The surface this binder covers combines helices, a short strand and neighboring loops, with hydrophobic side chains lying beside charged ones. It belongs to the UPF0235 protein H0T92_17755 from Pyrinomonadaceae, and the binder is a 125-residue nanobody. All structures here are computed, so every effect on binding is a prediction rather than a measurement.

Target sequence: MIACEERDGAIYFAVRVVPRAAQSVVIGEHDSVLRVKLAAPPVEGAANKELIRLLADVFGVPSRAVEITGGHTSKLKRVRVRGASRAALQNLAAVG

Starting nanobody: QVQLQESGGGLVQAGGSLRLSCAASGRTFSAYNMGWFRQAPGKEREFVATIKWNGSSTYYTDSVKGRFTISRDNAKNTVYLQMNSLKPDDTAVYYCAALRLGIRDYTTPENYDYWGQGTQVTVSS

Co-folded model of the target and the binder:
């Protein structure tokens, strides 16, 4: 299961990102953390922007509903997604 | 790993209807976007319809809009294609396929990781 907190209509969780991928894709769960590949160079602004786009697309929410709340310069990022649920997040753990 | 098996194909007269089913085995079905493709004799496999993993959005190739409806039942690990107002040009082998989340181009067959074996649909005039 992915470690998370759900409050006030949003879900809070950590994401480990792998930059420089050919395509952005959800990998699944490892050590209670969601893993994703990002089609972005490993520079802060590019990877963060692509992570927001990927999560917004996956959860079916506007980009403004996705916020990186910590780890902006780290491959282990903390995020908040408004309009997403614990159940929706845990379905991603079964990918891969 | 996902294994996919289509059913519901057959012979139908033009103007008729068929409902295709695609049963998935494996516990990860609900974490995939699903698509239907078709391949007529002598043609390349072409995109028909797709549905997001959570059912939130559907997309169709232009030639089937208004006639075909894709749906999914994640509790039954099944995706469906309701085909109405069938035309002879709809004659093809129909395949279901699974796409990993995050991939944006849902119309390219090479992006899909898992495929069924196909079910024949034949529409007579």

Numbering is sequential along each chain, with no antibody scheme. Initially, the binder's CDR1 meets the target's Ala94, CDR2 reaches its Asp57 and Val58, and CDR3 runs along its Val25 and Val26. Each round tests binder replacements against the best design so far, called the parent sequence.

Due to p.Ile103Pro, the predicted interaction is undermined. This CDR3 isoleucine rests against the target's Gln23, whereas the proline variant has no reliable docking arrangement. Proline restricts the backbone and lacks an amide hydrogen, and either feature could disturb the loop.

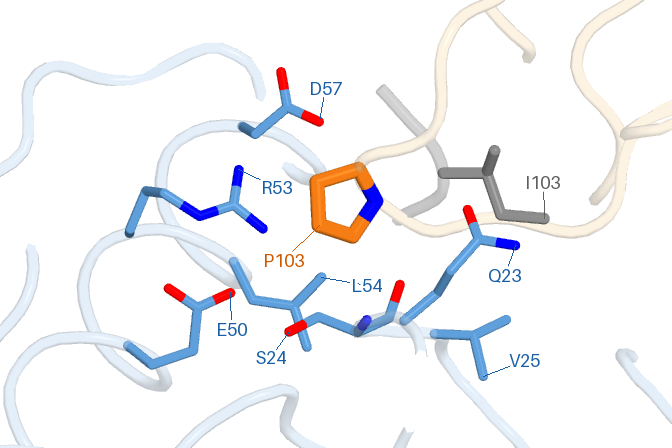
p.Ile103Pro overlaid on the parent pose near target Gln23 and Val25, with the old side chain gray, the new orange and target residues blue. In every panel, a dashed line is a polar contact in that particular model; the text counts only contacts that most of the models share.

For p.Ile103Met, the computed effect on binding is unfavorable. Methionine keeps the target's Gln23 and also reaches its Val25, so contacts alone do not explain the loss. A flexible, unbranched chain may support the loop less well. The parent sequence stands.

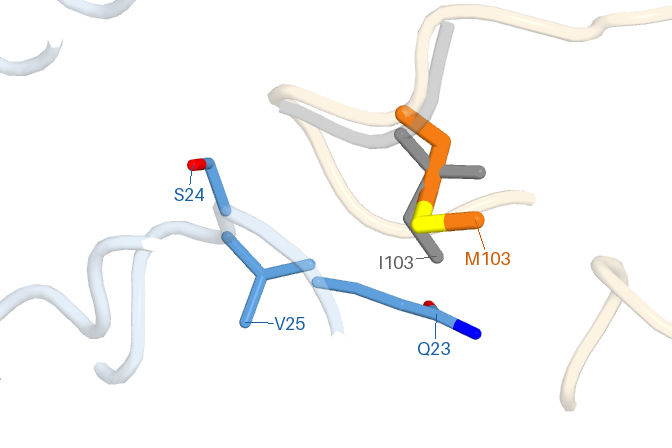
p.Ile103Met beside target Gln23, Ser24 and Val25.

The combination p.Ala31Ile/p.Lys52Arg/p.Asp113Ala is worth a look, because it is predicted to improve binding. In CDR1, Ile31 settles against the target's Asn91, which alanine only grazes. In CDR2, Arg52 keeps lysine's salt bridge and backbone hydrogen bond to the target's Asp57. Position 113, in CDR3, makes no lasting contact either way.

Nearby, the binder's Trp53 gains packing on target Phe59 and Gly60 but loses its hydrogen bond to the Val58 backbone, and the binder's Arg100 eases off target Val25. This round cannot apportion credit, and all three replacements enter the parent sequence.

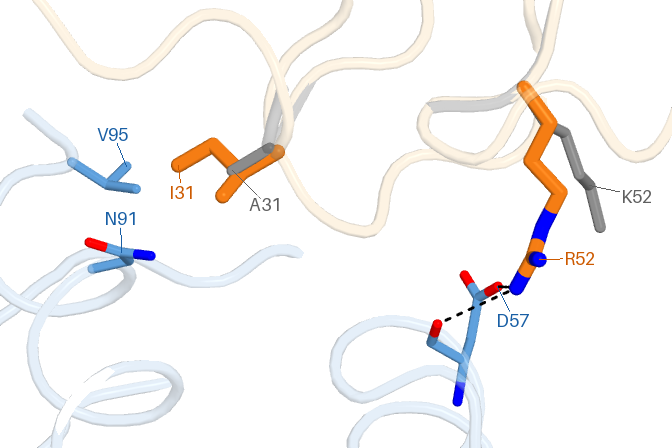
p.Lys52Arg and p.Ala31Ile near target Asp57, Asn91 and Val95, with the old binder overlaid on the new pose.

Variant p.Leu101Ile/p.Ile103Val behaves in the model as an improved binder. Like leucine, Ile101 of CDR3 forms a backbone-to-backbone hydrogen bond with the target's Val26 and nestles against its Val26, Val58 and Val95. Val103 gives up target Gln23, keeps Val25 and adds a backbone hydrogen bond with Ser24. The binder's Arg104 also gains a salt bridge to target Glu50. Compact, beta-branched residues favor extended backbones, which may help CDR3 lie along the strand. Both replacements are carried forward.

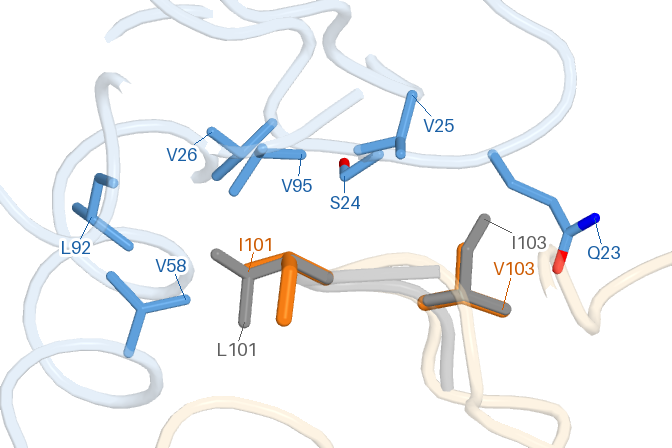
p.Leu101Ile/p.Ile103Val among target Ser24, Val25, Val26, Val58 and Val95.

Put simply, p.Thr28Asn/p.Gly102Glu/p.Arg104Tyr is expected to make this binder stick far less tightly. No dependable pose emerges. In the parent sequence, Thr28 leans on target Asn91, Gly102 skims target Ser24, Arg53, Leu54 and Val58, and Arg104 pairs with target Glu50. Glutamate may crowd glycine's narrow space, and tyrosine cannot form the salt bridge, but their effects are inseparable here.

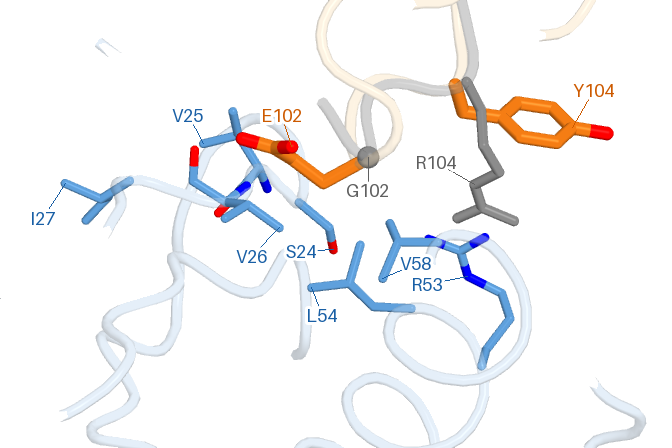
p.Gly102Glu and p.Arg104Tyr overlaid on the parent pose near target Ser24, Arg53, Leu54 and Val58.

Due to p.Arg104Glu, the modeled interaction is severely undermined. The binder's Arg104 lies against the target's Arg53, so reversing its charge might seem to relieve repulsion. Yet the variant finds no convincing pose. Glutamate may instead repel target Glu50 while sacrificing arginine's packing, so consider every neighbor of a charge.

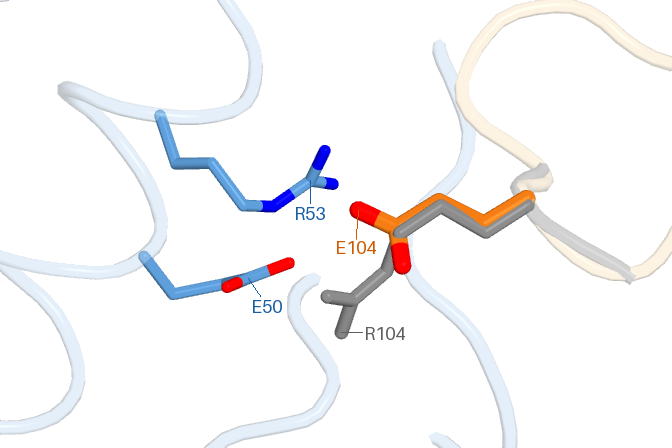
p.Arg104Glu overlaid on the parent pose beside target Glu50 and Arg53.

For p.Ile101Val, the predicted effect on binding is favorable. Valine is one carbon smaller but preserves the backbone bond to target Val26 and the packing on Val26, Val58 and Val95. The binder's Trp53 now also rests on target Val58. The smaller side chain plausibly lets both loops settle around this hydrophobic patch. Val101 joins the parent sequence.

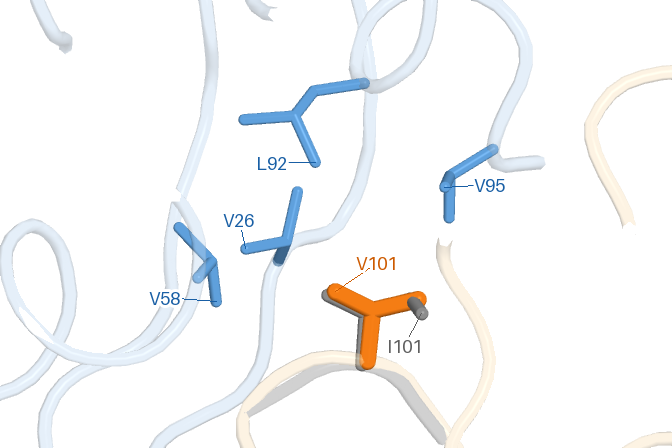
p.Ile101Val among target Val26, Val58, Leu92 and Val95.

The pair p.Ser30Gly/p.Arg104Tyr is worth a look, because it is predicted to impair binding sharply. Gly30 loses serine's faint touch on target Asn91, and Tyr104 has no steady partner, whereas arginine lies on target Arg53. The binder shifts, and its Val103 loses the contact with target Gln23 that it has regained in the current parent sequence. Arg104 may help position CDR3, although the glycine could also contribute.

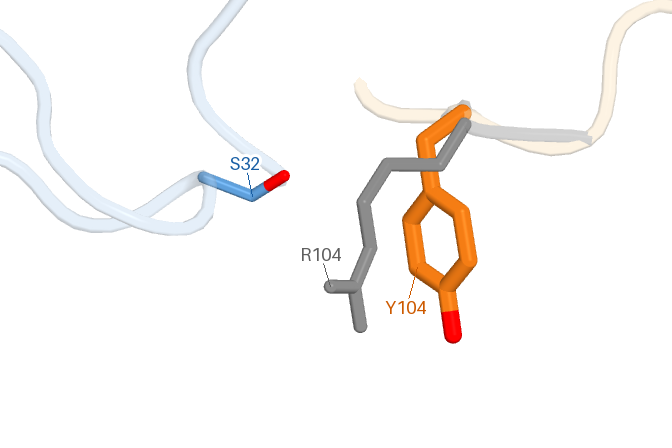
p.Arg104Tyr with target Ser32, the old binder overlaid on the new pose.

Variant p.Thr28Tyr/p.Ile31Asn/p.Val101Phe behaves in the model as a badly compromised binder. Its placement is uncertain. In the parent sequence, Thr28 and Ile31 cover target Asn91, with Ile31 also on Leu92, and Val101 sits among the target's valines. Asparagine probably suits the leucine poorly, and phenylalanine may overfill the valine patch.

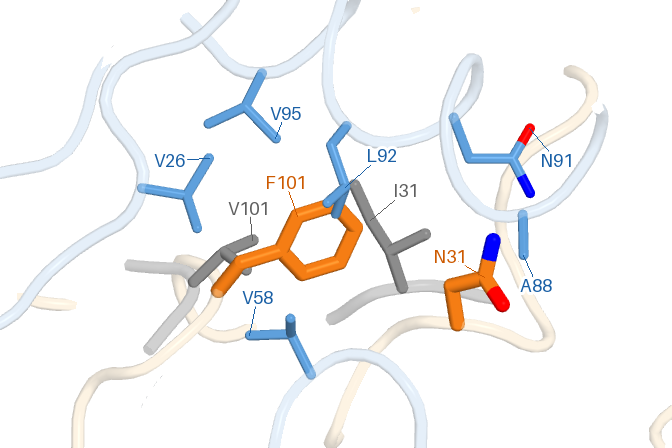
p.Val101Phe and p.Ile31Asn near target Val26, Val58, Asn91, Leu92 and Val95.

Put simply, p.Ser56Gly/p.Val103Ile/p.Thr107Ser is expected to loosen the binder's grip greatly. Positions 56 in CDR2 and 107 in CDR3 have no stable target contact before or after. Ile103 touches target Gln23 but loses Val25. Farther away, the binder's Thr28 leaves target Asn91, and its Trp53 loses a hydrogen bond to the target's Asp57 backbone. Valine may fit better at 103, though the other replacements could reshape the loops.

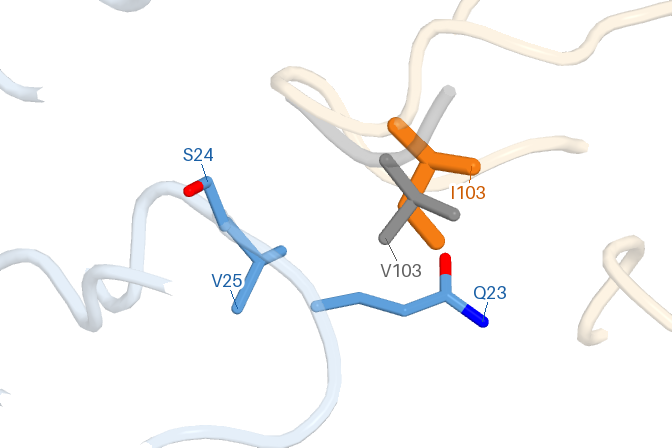
p.Val103Ile beside target Gln23, Ser24 and Val25.

Due to p.Arg100Phe, the computed interaction is greatly undermined. This CDR3 arginine only brushes the target's Val25, yet phenylalanine leaves no credible pose. So light a contact does not explain the result, and arginine may instead support the loop's shape.

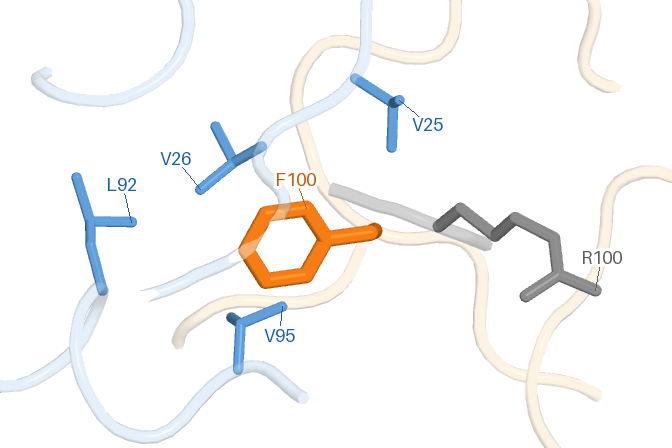
p.Arg100Phe overlaid on the parent pose near target Val25 and Val26.

For p.Ile31Tyr/p.Val101Asn/p.Val103Asn, the predicted effect is strongly unfavorable. The model cannot place the binder securely. Both binder valines normally lie against target valines, where asparagine's amide would probably lack polar partners. Tyrosine may also be too bulky for Ile31's place on target Asn91 and Leu92.

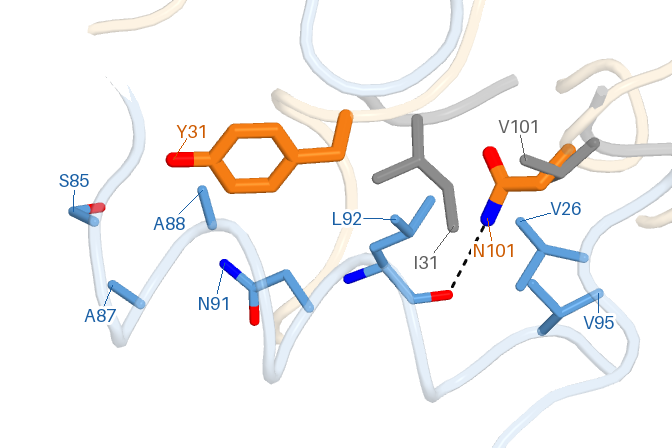
p.Val101Asn and p.Ile31Tyr near target Val26, Asn91, Leu92 and Val95.

The set p.Arg52Phe/p.Val101Asn/p.Arg104His is worth a look, because it is expected to weaken binding drastically. No trustworthy pose results. Phenylalanine cannot reproduce Arg52's salt bridge to target Asp57, asparagine brings polarity to the valine patch, and histidine lacks Arg104's reach along target Arg53. Any of these could be responsible.

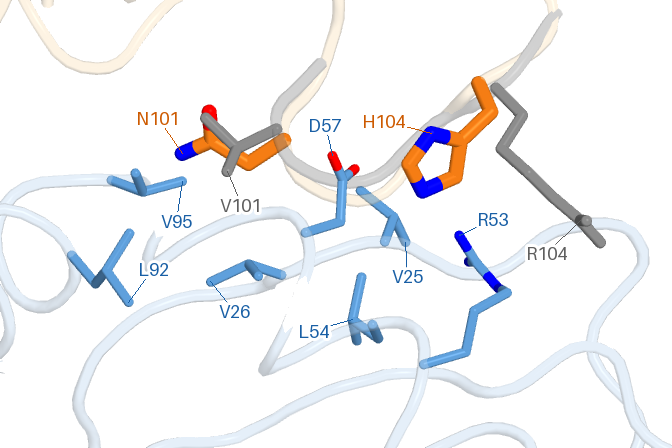
p.Val101Asn and p.Arg104His overlaid on the parent pose near target Val26, Arg53 and Val95.

Variant p.Gly102Ile/p.Arg104Ile behaves computationally as a much poorer binder. It has no well-defined pose. Gly102 passes close to the target's Leu54 and Val58, where a branched side chain may not fit, and the second isoleucine removes the long, charged chain lying on target Arg53.

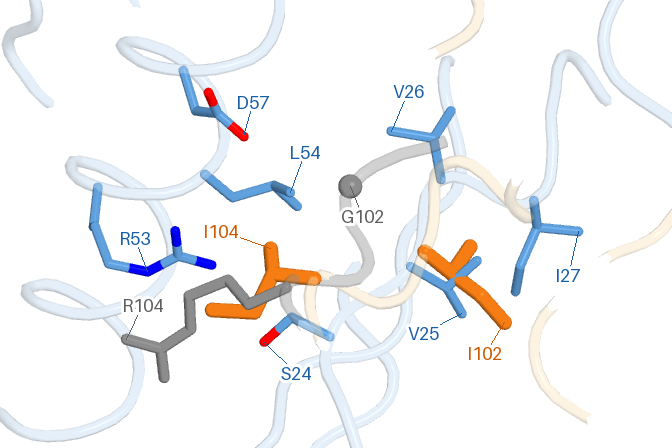
p.Gly102Ile/p.Arg104Ile overlaid on the parent pose near target Ser24, Arg53 and Leu54.

Put simply, p.Arg52Lys is predicted to make this binder hold much less tightly. Lysine keeps the salt bridge to target Asp57 but loses the hydrogen bond to its backbone. This reversal isolates position 52 and suggests that charge alone is insufficient. Lysine makes both bonds in the starting design, but in this parent sequence arginine's broad guanidinium group seems better able to span them.

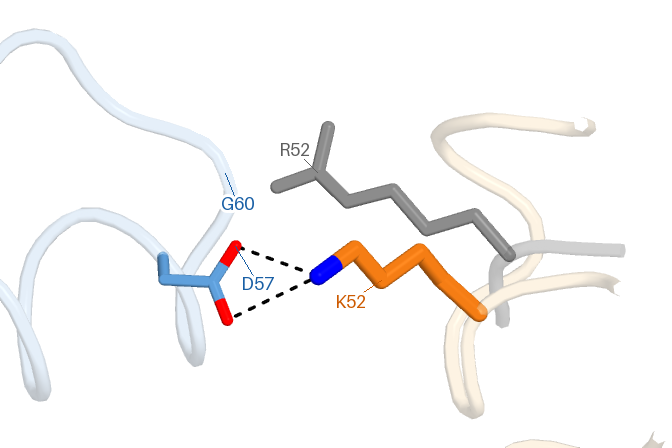
p.Arg52Lys beside target Asp57 and Gly60.

Due to p.Arg52Leu/p.Gly102Ser/p.Val103Ile, the predicted interaction is heavily undermined. Docking becomes unreliable. Leucine cannot make arginine's polar bonds to target Asp57, while serine and isoleucine add bulk where CDR3 passes target Ser24 and Val25. Their separate costs remain unknown.

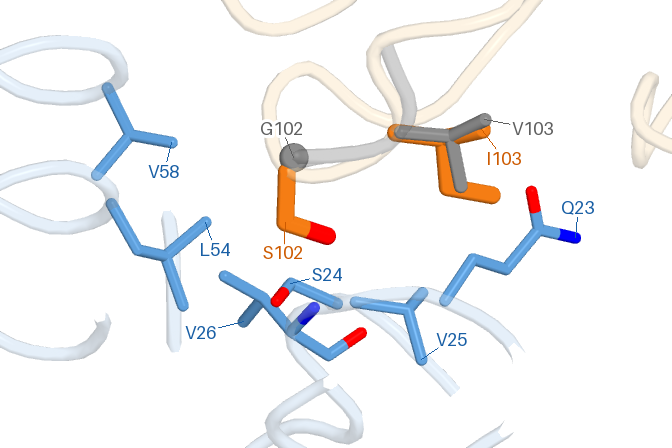
p.Gly102Ser and p.Val103Ile overlaid on the parent pose near target Ser24, Val25 and Leu54.

For p.Ile31Leu, the modeled effect on binding is very unfavorable. Leucine retains target Asn91 and Leu92 and adds Val95. CDR3 gains contacts too: its Arg100 meets target Val25, Val101 meets target Asp57, and the Gly102 backbone bonds to target Arg53. However, the binder's Thr28 leaves target Asn91, and Val101 loses both its backbone bond and its packing with target Val26. Moving one methyl branch apparently displaces CDR3 from the strand, a loss the new contacts seem unable to offset.

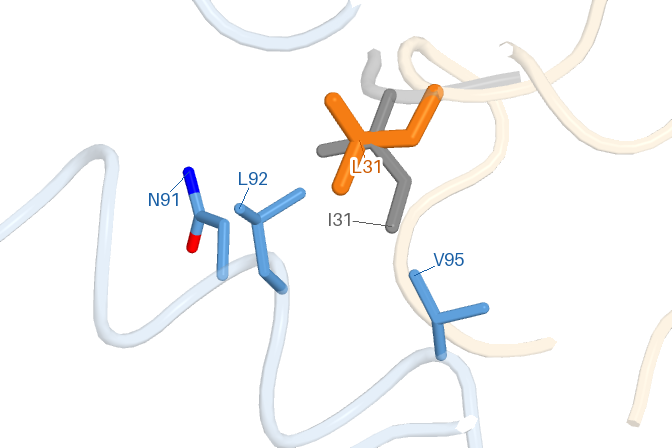
p.Ile31Leu beside target Asn91, Leu92 and Val95.

The combination p.Ile31Thr/p.Val101Ile/p.Asn111Leu is worth a look, because it is predicted to impair binding severely. No settled pose is found. Threonine offers target Leu92 less hydrophobic surface, isoleucine undoes the favorable trimming at 101, and leucine cannot supply the side-chain hydrogen bonding available to CDR3's Asn111, which bonds to target Gln23. Each may contribute.

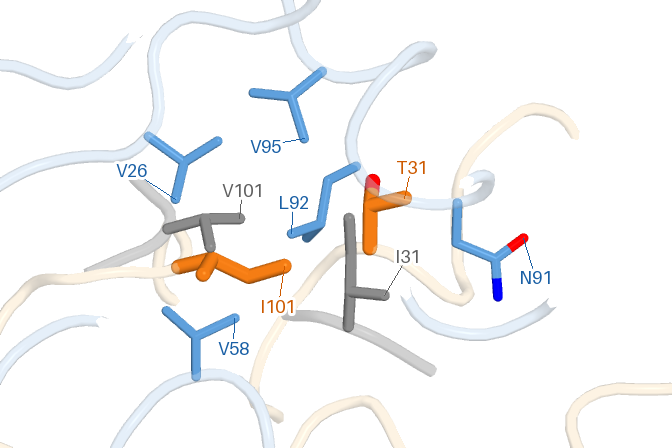
p.Val101Ile and p.Ile31Thr near target Val26, Val58, Asn91 and Leu92.

The best design overall is the parent sequence from round seven, carrying p.Ala31Ile/p.Lys52Arg/p.Leu101Val/p.Ile103Val/p.Asp113Ala. It is predicted to bind far better than the start, with a confidently modeled interface.

Final nanobody: QVQLQESGGGLVQAGGSLRLSCAASGRTFSIYNMGWFRQAPGKEREFVATIRWNGSSTYYTDSVKGRFTISRDNAKNTVYLQMNSLKPDDTAVYYCAALRVGVRDYTTPENYAYWGQGTQVTVSS

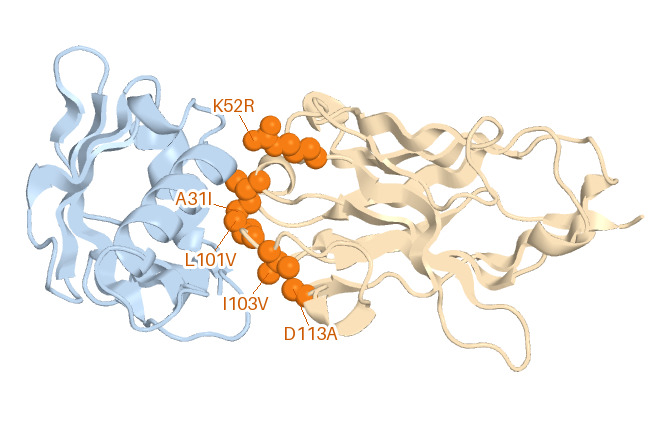
The final complex, with the target pale blue, the binder pale orange and side chains differing from the start as orange spheres.

Against this target, the predictions favor a compact CDR3 held along the strand. Binder position 101 does best as valine, bonding through its backbone to target Val26 and packing against Val26, Val58 and Val95. Glycine at 102 and valine at 103 complete that stretch, although Gly102 is only ever changed alongside other residues. Arginines are preferred at 100 and 104, the latter despite neighboring target Arg53, and the binder's Asn111 supplies a hydrogen bond to target Gln23.

In the other loops, the predictions favor arginine at 52 for the target's Asp57 and isoleucine at 31 for its Asn91 and Leu92. The binder's Thr28 also rests on Asn91, and its Trp53, never replaced, covers target Val58, Phe59 and Gly60. They disfavor proline or methionine at 103, phenylalanine at 100, an acid at 104 and, less certainly, bulky or polar residues at 101 to 103. Even lysine at 52 or leucine at 31 is predicted to cost heavily, so avoid trading the backbone bonds to target Asp57 and Val26 for extra contacts elsewhere.